Fitting a nanobody to a DUF1508 protein

How does a binder grip a surface that is part greasy and part polar? This site on a DUF1508 domain-containing protein from Clostridiaceae mixes aromatic and aliphatic side chains with charges and backbone groups, spread across strands and loops. Covering the greasy parts can pay, but polar groups that lose their water need new partners.

The target sequence: MAFFQVKLNPSGRFYFVFCHQEDFSMVSRSYADRAQLEESIVQLRKFSDLYEIIDRHPPAFYPCFLIHKECSGQVFFQAYGLKGDLIMTSMPFHTLAECQKAIAALKQRAKDSKVQDLT

The starting nanobody: DVQLQESGGGSVQAGGSLTLSCTASGLENGVTTMGWYRQAPGKERELIATIRFNGKAYYKDSVQGRFIITRDNTGDNTKSTVTLQMNRLKPEDTAVYYCNTFNAGRAEFTWGQGTRVTVSS

This is the structural model for those sequences.
Amino acid sequence: MAFFQVKLNPSGRFYFVFCHQEDFSMVSRSYADRAQLEESIVQLRKFSDLYEIIDRHPPAFYPCFLIHKECSGQVFFQAYGLKGDLIMTSMPFHTLAECQKAIAALKQRAKDSKVQDLT
Amino acid sequence: DVQLQESGGGSVQAGGSLTLSCTASGLENGVTTMGWYRQAPGKERELIATIRFNGKAYYKDSVQGRFIITRDNTGDNTKSTVTLQMNRLKPEDTAVYYCNTFNAGRAEFTWGQGTRVTVSS
């Protein structure tokens, strides 16, 4: 089961998380208003399946999923939208393979994921 | 600002146990992974255990079965405490142990100041 949750942080700004079967989660940047947040969710739902997966910095192309490899061996990714804006950052994974599976799951599931309003 | 408060550590004989604790506060967007790293003199810092917000844990092979990481989150998800129970300690476990947390909202790791663990043969 995959879904988006819309929340308020302690400073009163909106953010969302994407959750996949309690397996992993991703967190959006903070938004001043809900309309901007909703536009980003729509972008992920409609277009994220088409995003390029890039592991070189800086990315040569937007939109993309940008993979970050840490010295520790941990890996995480970020989703950048059509204008090169940051949308979401994943939790860190232990291997590149886990990170790639999470990107694939997002690409496959985002279009049909429900949005829960927890504000 | 994310803040980490570490405690525990010290000296112990080989075969003994120690418990490390780390409390993270100031978590803005709530979703984090926390972990423990260690650095022996002259070596690179290495990841030894992580724990996700939902309690799912990862261990490096060299500590699997001896170390246990657990996590307790406060109800509003802005504060988490992670505990590392270290059992059957060996001299090669001697290192400075660092707590860290990953703030996904800022794509940043925050590091503790480090806690020394010394295991005597």

Numbering is sequential along each chain, not by an antibody scheme. Every structure and binding outcome here is computed, not measured. A script picks the mutations, and each trial modifies the incumbent, the best design so far. Mutated positions always belong to the binder.

What does N29T's smaller side chain do alongside a leucine in CDR2? The mutations are N29→T + Y58→L. In CDR1, N29 hydrogen-bonds to target N9 and the backbone of Y15, and rests against Y15; Y58 lies against target H94. Result: the variant is expected to be a weaker binder. L58 still meets H94, but T29 has no lasting contact. The lost hydrogen bonds may matter, though either mutation could be responsible.

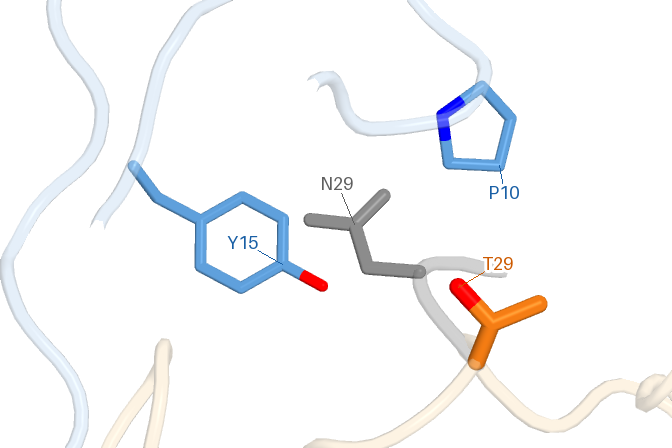
N29→T near target P10 and Y15, with the old binder overlaid on the new pose, the old side chain gray, the new one orange and target residues blue. Throughout, dashed lines are the polar contacts of just the one model drawn; a bond that most other predictions lack is treated as absent in the text.

How does CDR3 respond to A104→M + A107→D? A104 nestles against target V27 and T89 and makes a backbone hydrogen bond to T89, while A107 grazes Q78 and T89. Result: a much weaker binder is expected. No reliable pose emerges, so crowding by methionine or burial of aspartate's charge are only guesses.

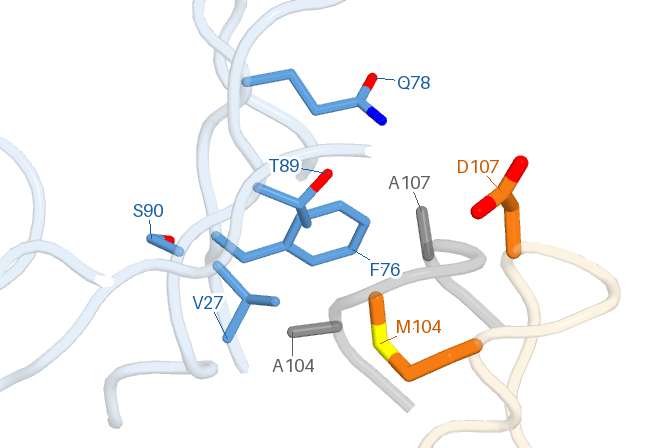
A104→M + A107→D, overlaid on the earlier design's pose, near target V27, F76, Q78 and T89.

What about F53→Y in CDR2, where the phenylalanine has no consistent target contact? Result: this is expected to be a stronger binder and becomes the incumbent. Y53 settles against target F24, and binder R52 gains a hydrogen bond to the backbone of target P92. The added hydroxyl has no evident partner, so the benefit may come from a shift in the loop.

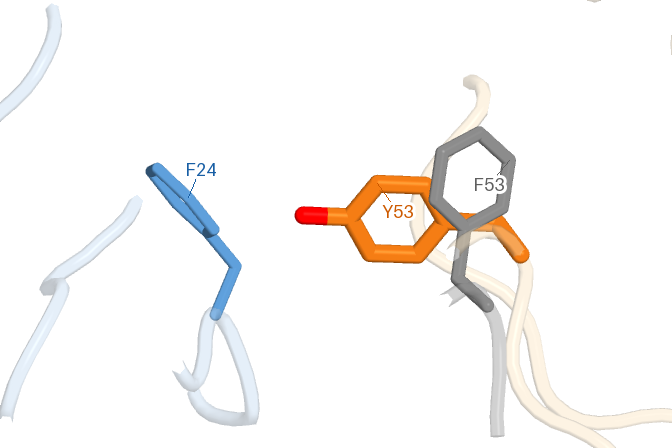
F53→Y beside target F24.

What happens with V31→T in CDR1? The valine sits against target F24 and V27. Result: the design is expected to be a much weaker binder, and its pose is uncertain. Threonine is nearly the same shape but trades a methyl for a hydroxyl, which probably sits poorly so close to these greasy neighbours.

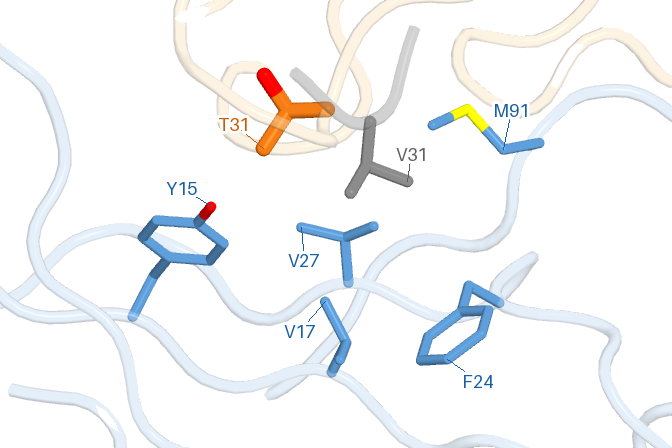
V31→T among target Y15, V17, F24, V27 and M91.

How does R52→Q fare in CDR2? The arginine forms a salt bridge with target D23 and a hydrogen bond to the backbone of P92. Result: expect a weaker binder. Q52 leans on target M91 but makes neither polar interaction, presumably because it is shorter and uncharged.

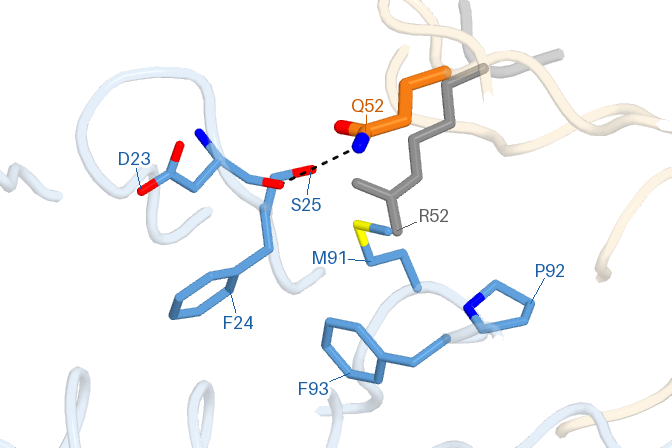
R52→Q near target D23, M91 and P92.

And the pair N29→M + R52→Q? In the incumbent, N29 touches target Y15, while R52 holds D23 and the P92 backbone. Result: this one is expected to be a much weaker binder. M29 reaches target N9, Y15 and S30, and Q52 hydrogen-bonds to D23 and the F24 backbone, yet binder V31 loses target V27. The drop exceeds that for R52→Q alone, suggesting that methionine adds a cost despite its extra contacts.

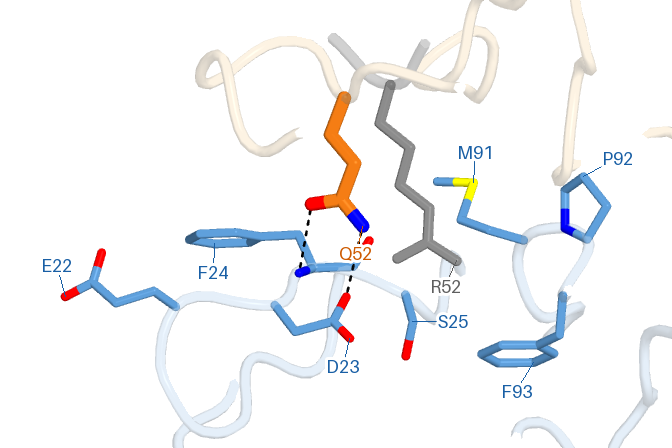
R52→Q from the paired mutations, near target D23, F24 and P92.

What does V31→Y do, putting a ring where valine meets target F24 and V27? Result: it is expected to be a much stronger binder, and takes over as the incumbent. Y31 spreads across target K7, Y15, V17 and F24 and hydrogen-bonds to K7. The ring probably covers the greasy patch while carrying its hydroxyl out to a polar partner, something threonine is too short to do.

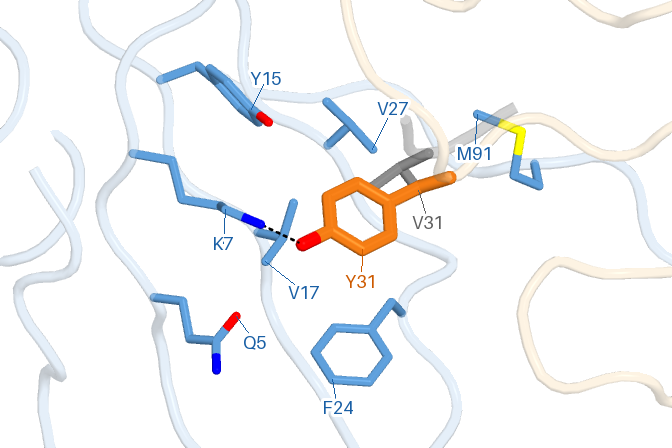
V31→Y among target K7, Y15, V17 and F24.

Does A107→G make a difference? This CDR3 alanine now rests on target F76. Result: the variant is expected to be about as strong a binder, and the incumbent stays. Glycine only brushes F76, Q78 and T89, while binder A104 regains contact with V27 and its backbone hydrogen bond to T89. Those gains may offset losses elsewhere, including binder N54's bond to the backbone of target E22.

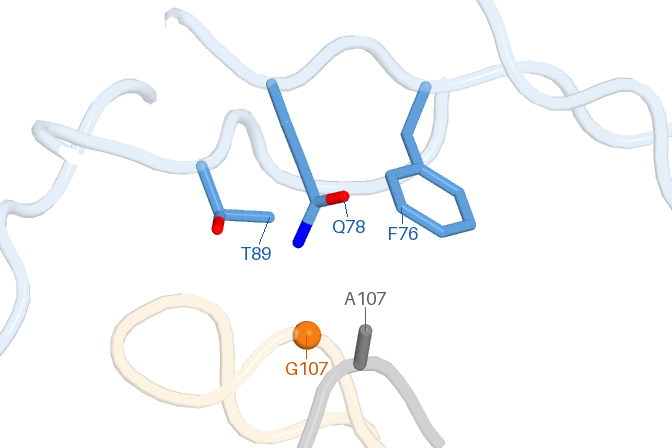
A107→G near target F76, Q78 and T89.

How does CDR2 take T50→Q + R52→E? T50 touches and hydrogen-bonds to target H94. R52 pairs with D23, hydrogen-bonds to S25 and the P92 backbone, and lies against F93. Result: the pair is expected to make a much weaker binder. Q50 bonds to both Q74 and H94, but E52 finds no stable partner. Repulsion from D23 is plausible, although the two mutations cannot be separated here.

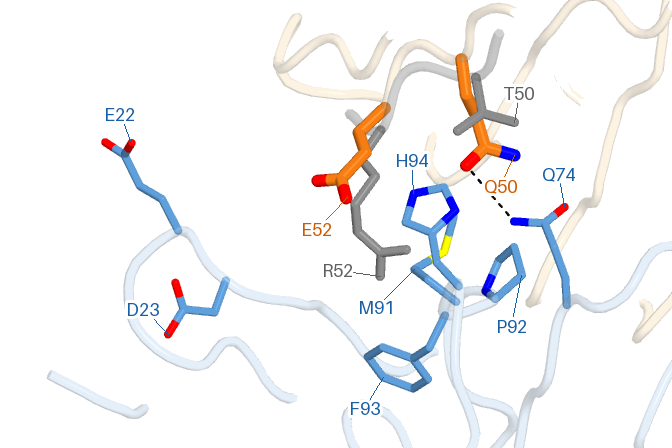
T50→Q + R52→E near target D23, Q74, P92 and H94.

What comes of F102→I in CDR3, whose ring contacts target F76, T89, M91 and P92? Result: a much weaker binder is expected. Isoleucine keeps F76 and P92 but loses the other two, and binder R52 lets go of P92 and F93. Hydrophobicity alone seems insufficient: spanning this patch likely takes a broad, flat side chain.

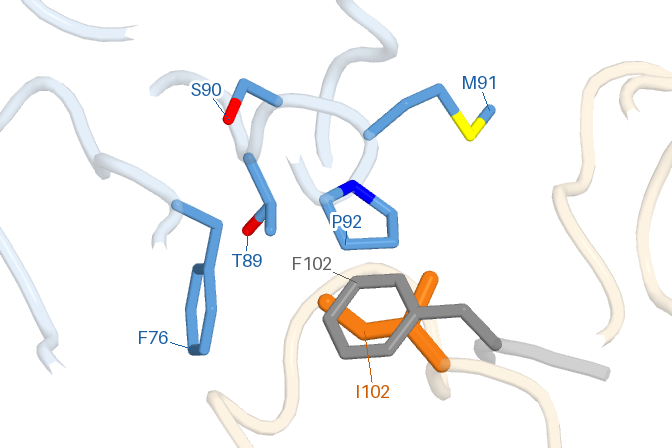
F102→I against target F76, T89, M91 and P92.

What about Y31→R, replacing the ring that bonds to target K7 and covers Y15, V17 and F24? Result: the design is expected to be a weaker binder. R31 keeps F24 and hydrogen-bonds to target Q5, but gives up Y15 and V17. It also brings a positive charge close to K7, which probably adds repulsion to the loss of packing.

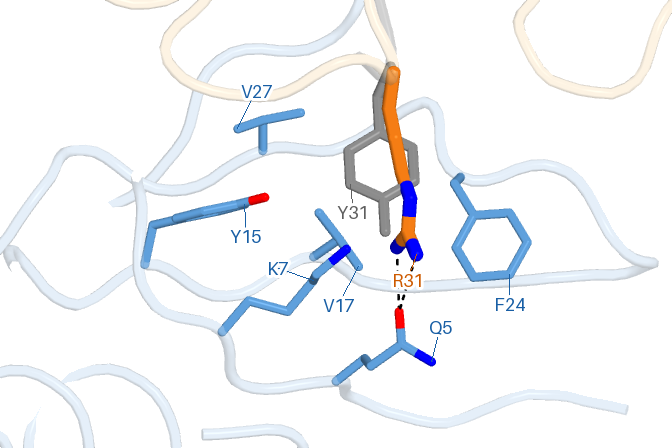
Y31→R near target Q5, K7 and F24.

How does a hydrophobic residue do in R52→I? The arginine engages target D23, S25, P92 and F93. Result: this is expected to be a much weaker binder. I52 makes no sustained contact. Together with glutamine and glutamate, it suggests that the position needs arginine's reach, positive charge and hydrogen-bond donors.

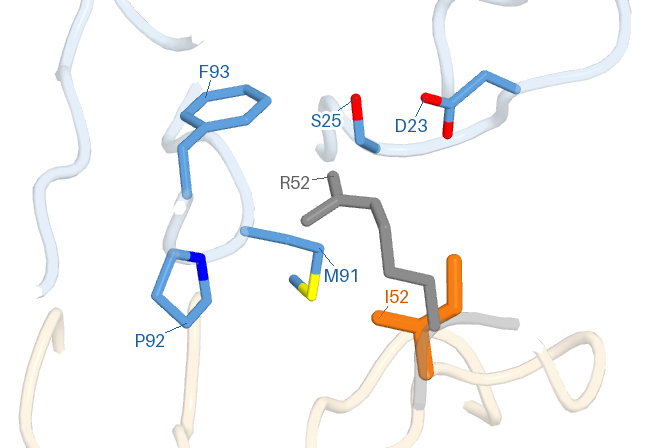
R52→I near target D23, S25, P92 and F93.

What follows from N54→Y in CDR2, where asparagine hydrogen-bonds to the backbone of target E22? Result: expect a much weaker binder. Y54 loses that bond and lies against target F24, while binder Y53 comes away from F24. The new ring may simply displace its neighbour.

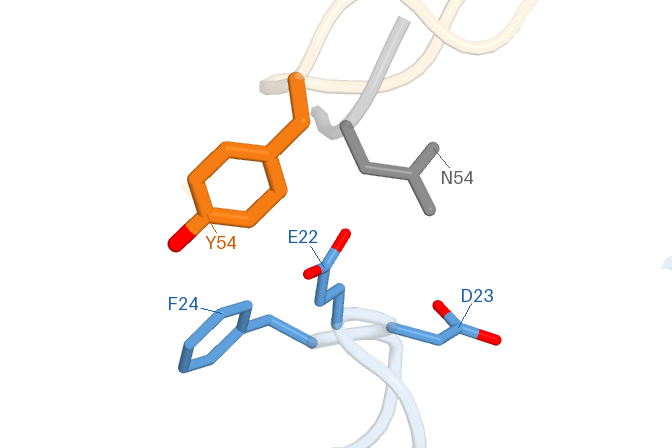
N54→Y near target E22, D23 and F24.

What about T33→V + N54→G? In CDR1, T33 touches target M91, and N54 has its bond to the E22 backbone. Result: the variant is expected to be a weaker binder. V33 meets both M91 and P92, but G54 makes no regular contact, and Y53 again leaves F24. Glycine might loosen the loop, though neither mutation is tested alone.

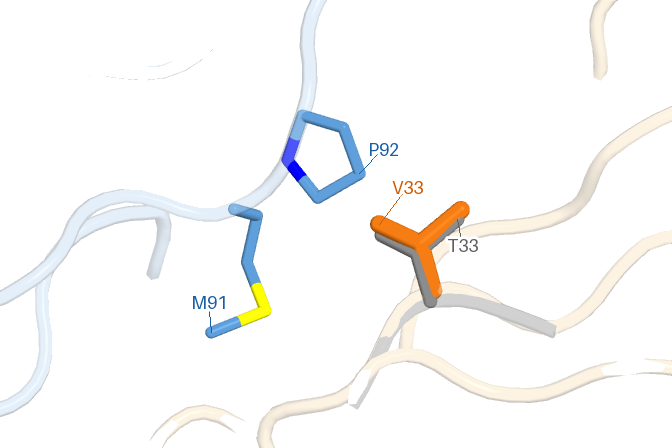
T33→V against target M91 and P92.

How does Y58→K play out, exchanging the CDR2 ring that lies on target H94 for a flexible, charged chain? Result: it is expected to be a much weaker binder. K58 still touches H94, while binder T33, R52 and N54 each lose a contact. A ring may support this region better, which would also fit the earlier leucine variant, but the contacts do not explain so large a drop.

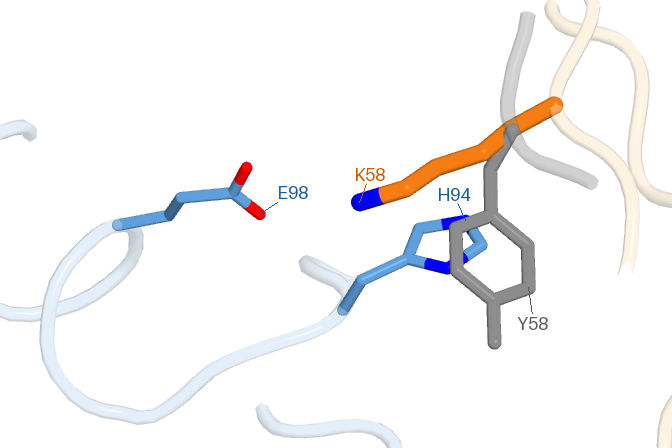
Y58→K near target H94 and E98.

What does N54→R do, trading the bond to the target's E22 backbone for a positive charge near acidic residues? Result: a weaker binder is expected. R54 forms no salt bridge and only skims target F24. As in the other variants at 54, Y53 loses F24, hinting that asparagine helps position the loop.

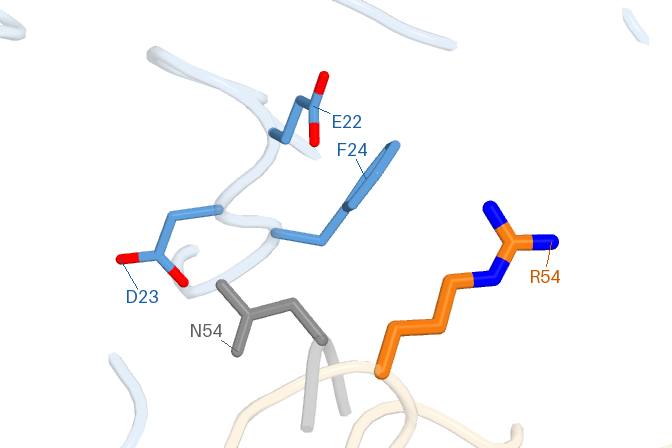
N54→R near target E22, D23 and F24.

What happens with Y31→W, a larger ring where tyrosine bonds to target K7 and covers Y15, V17 and F24? Result: the design is expected to be a much weaker binder. W31 touches all of these plus V27, but hydrogen-bonds to Y15 instead of K7. The lost K7 bond or awkward bulk may outweigh the wider coverage.

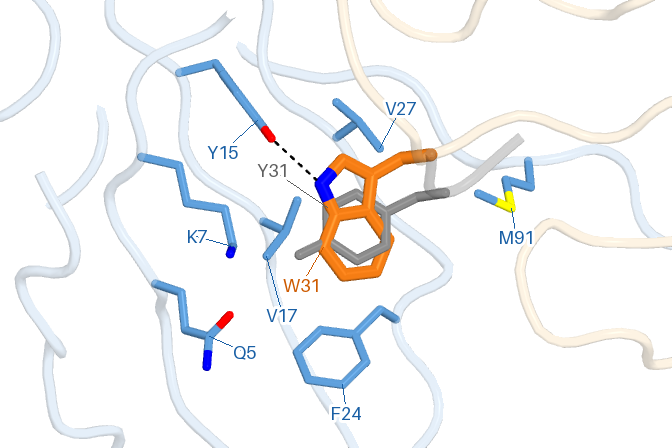
Y31→W among target K7, Y15, V17, F24 and V27.

How does CDR3 take N103→E + A107→G? N103 has no persistent target contact, and A107 rests on target F76. Result: this is expected to be a stronger binder and becomes the incumbent. E103 also stays clear of the target, and G107 just grazes T89, while binder Y31 and R52 pick up target M91. Since A107→G alone changed little, the gain probably involves E103, alone or with the glycine. The contacts offer no direct explanation.

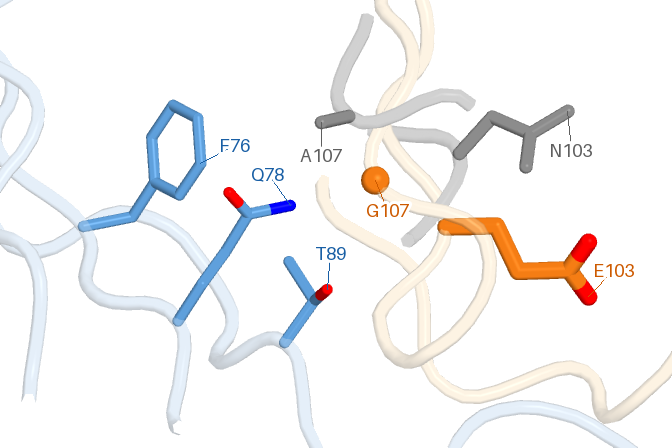
N103→E + A107→G near target F76, Q78 and T89.

That design is the best overall, carrying V31→Y + F53→Y + N103→E + A107→G. It has a confidently modelled interface and is expected to be a much stronger binder than the start.

The final sequence: DVQLQESGGGSVQAGGSLTLSCTASGLENGYTTMGWYRQAPGKERELIATIRYNGKAYYKDSVQGRFIITRDNTGDNTKSTVTLQMNRLKPEDTAVYYCNTFEAGRGEFTWGQGTRVTVSS

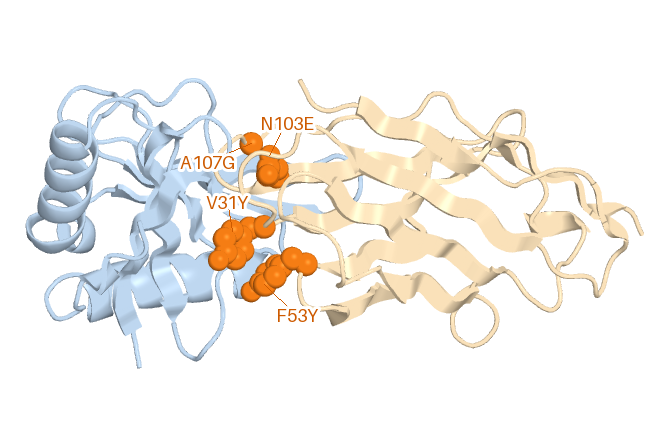
The final complex, with the target pale blue, the binder pale orange and the side chains that differ from the start as orange spheres.

So what does this target want? The predictions favor two well-fitted rings and a positive charge: binder Y31 covering target V17, F24, V27 and M91 while bonding to K7; F102 spanning F76, T89, M91 and P92; and R52 linking D23 to the P92 backbone. Around them, they favor tyrosine at 53 beside target F24, tyrosine at 58 on H94, and asparagine at 54, although its bond to E22 appears dispensable. Binder N29 and the small A104 are best kept, and E103 with G107 is favored as a pair. Framework Y37 and L47 meet target S72 and Q74 in the final model but were never varied.

The predictions argue against threonine, arginine or tryptophan at 31, neutral or acidic replacements at 52, bulk at 54, lysine at 58 and isoleucine at 102. Extra contacts alone do not earn a better prediction here; the favored side chains match both the shape of their patch and its polar partners.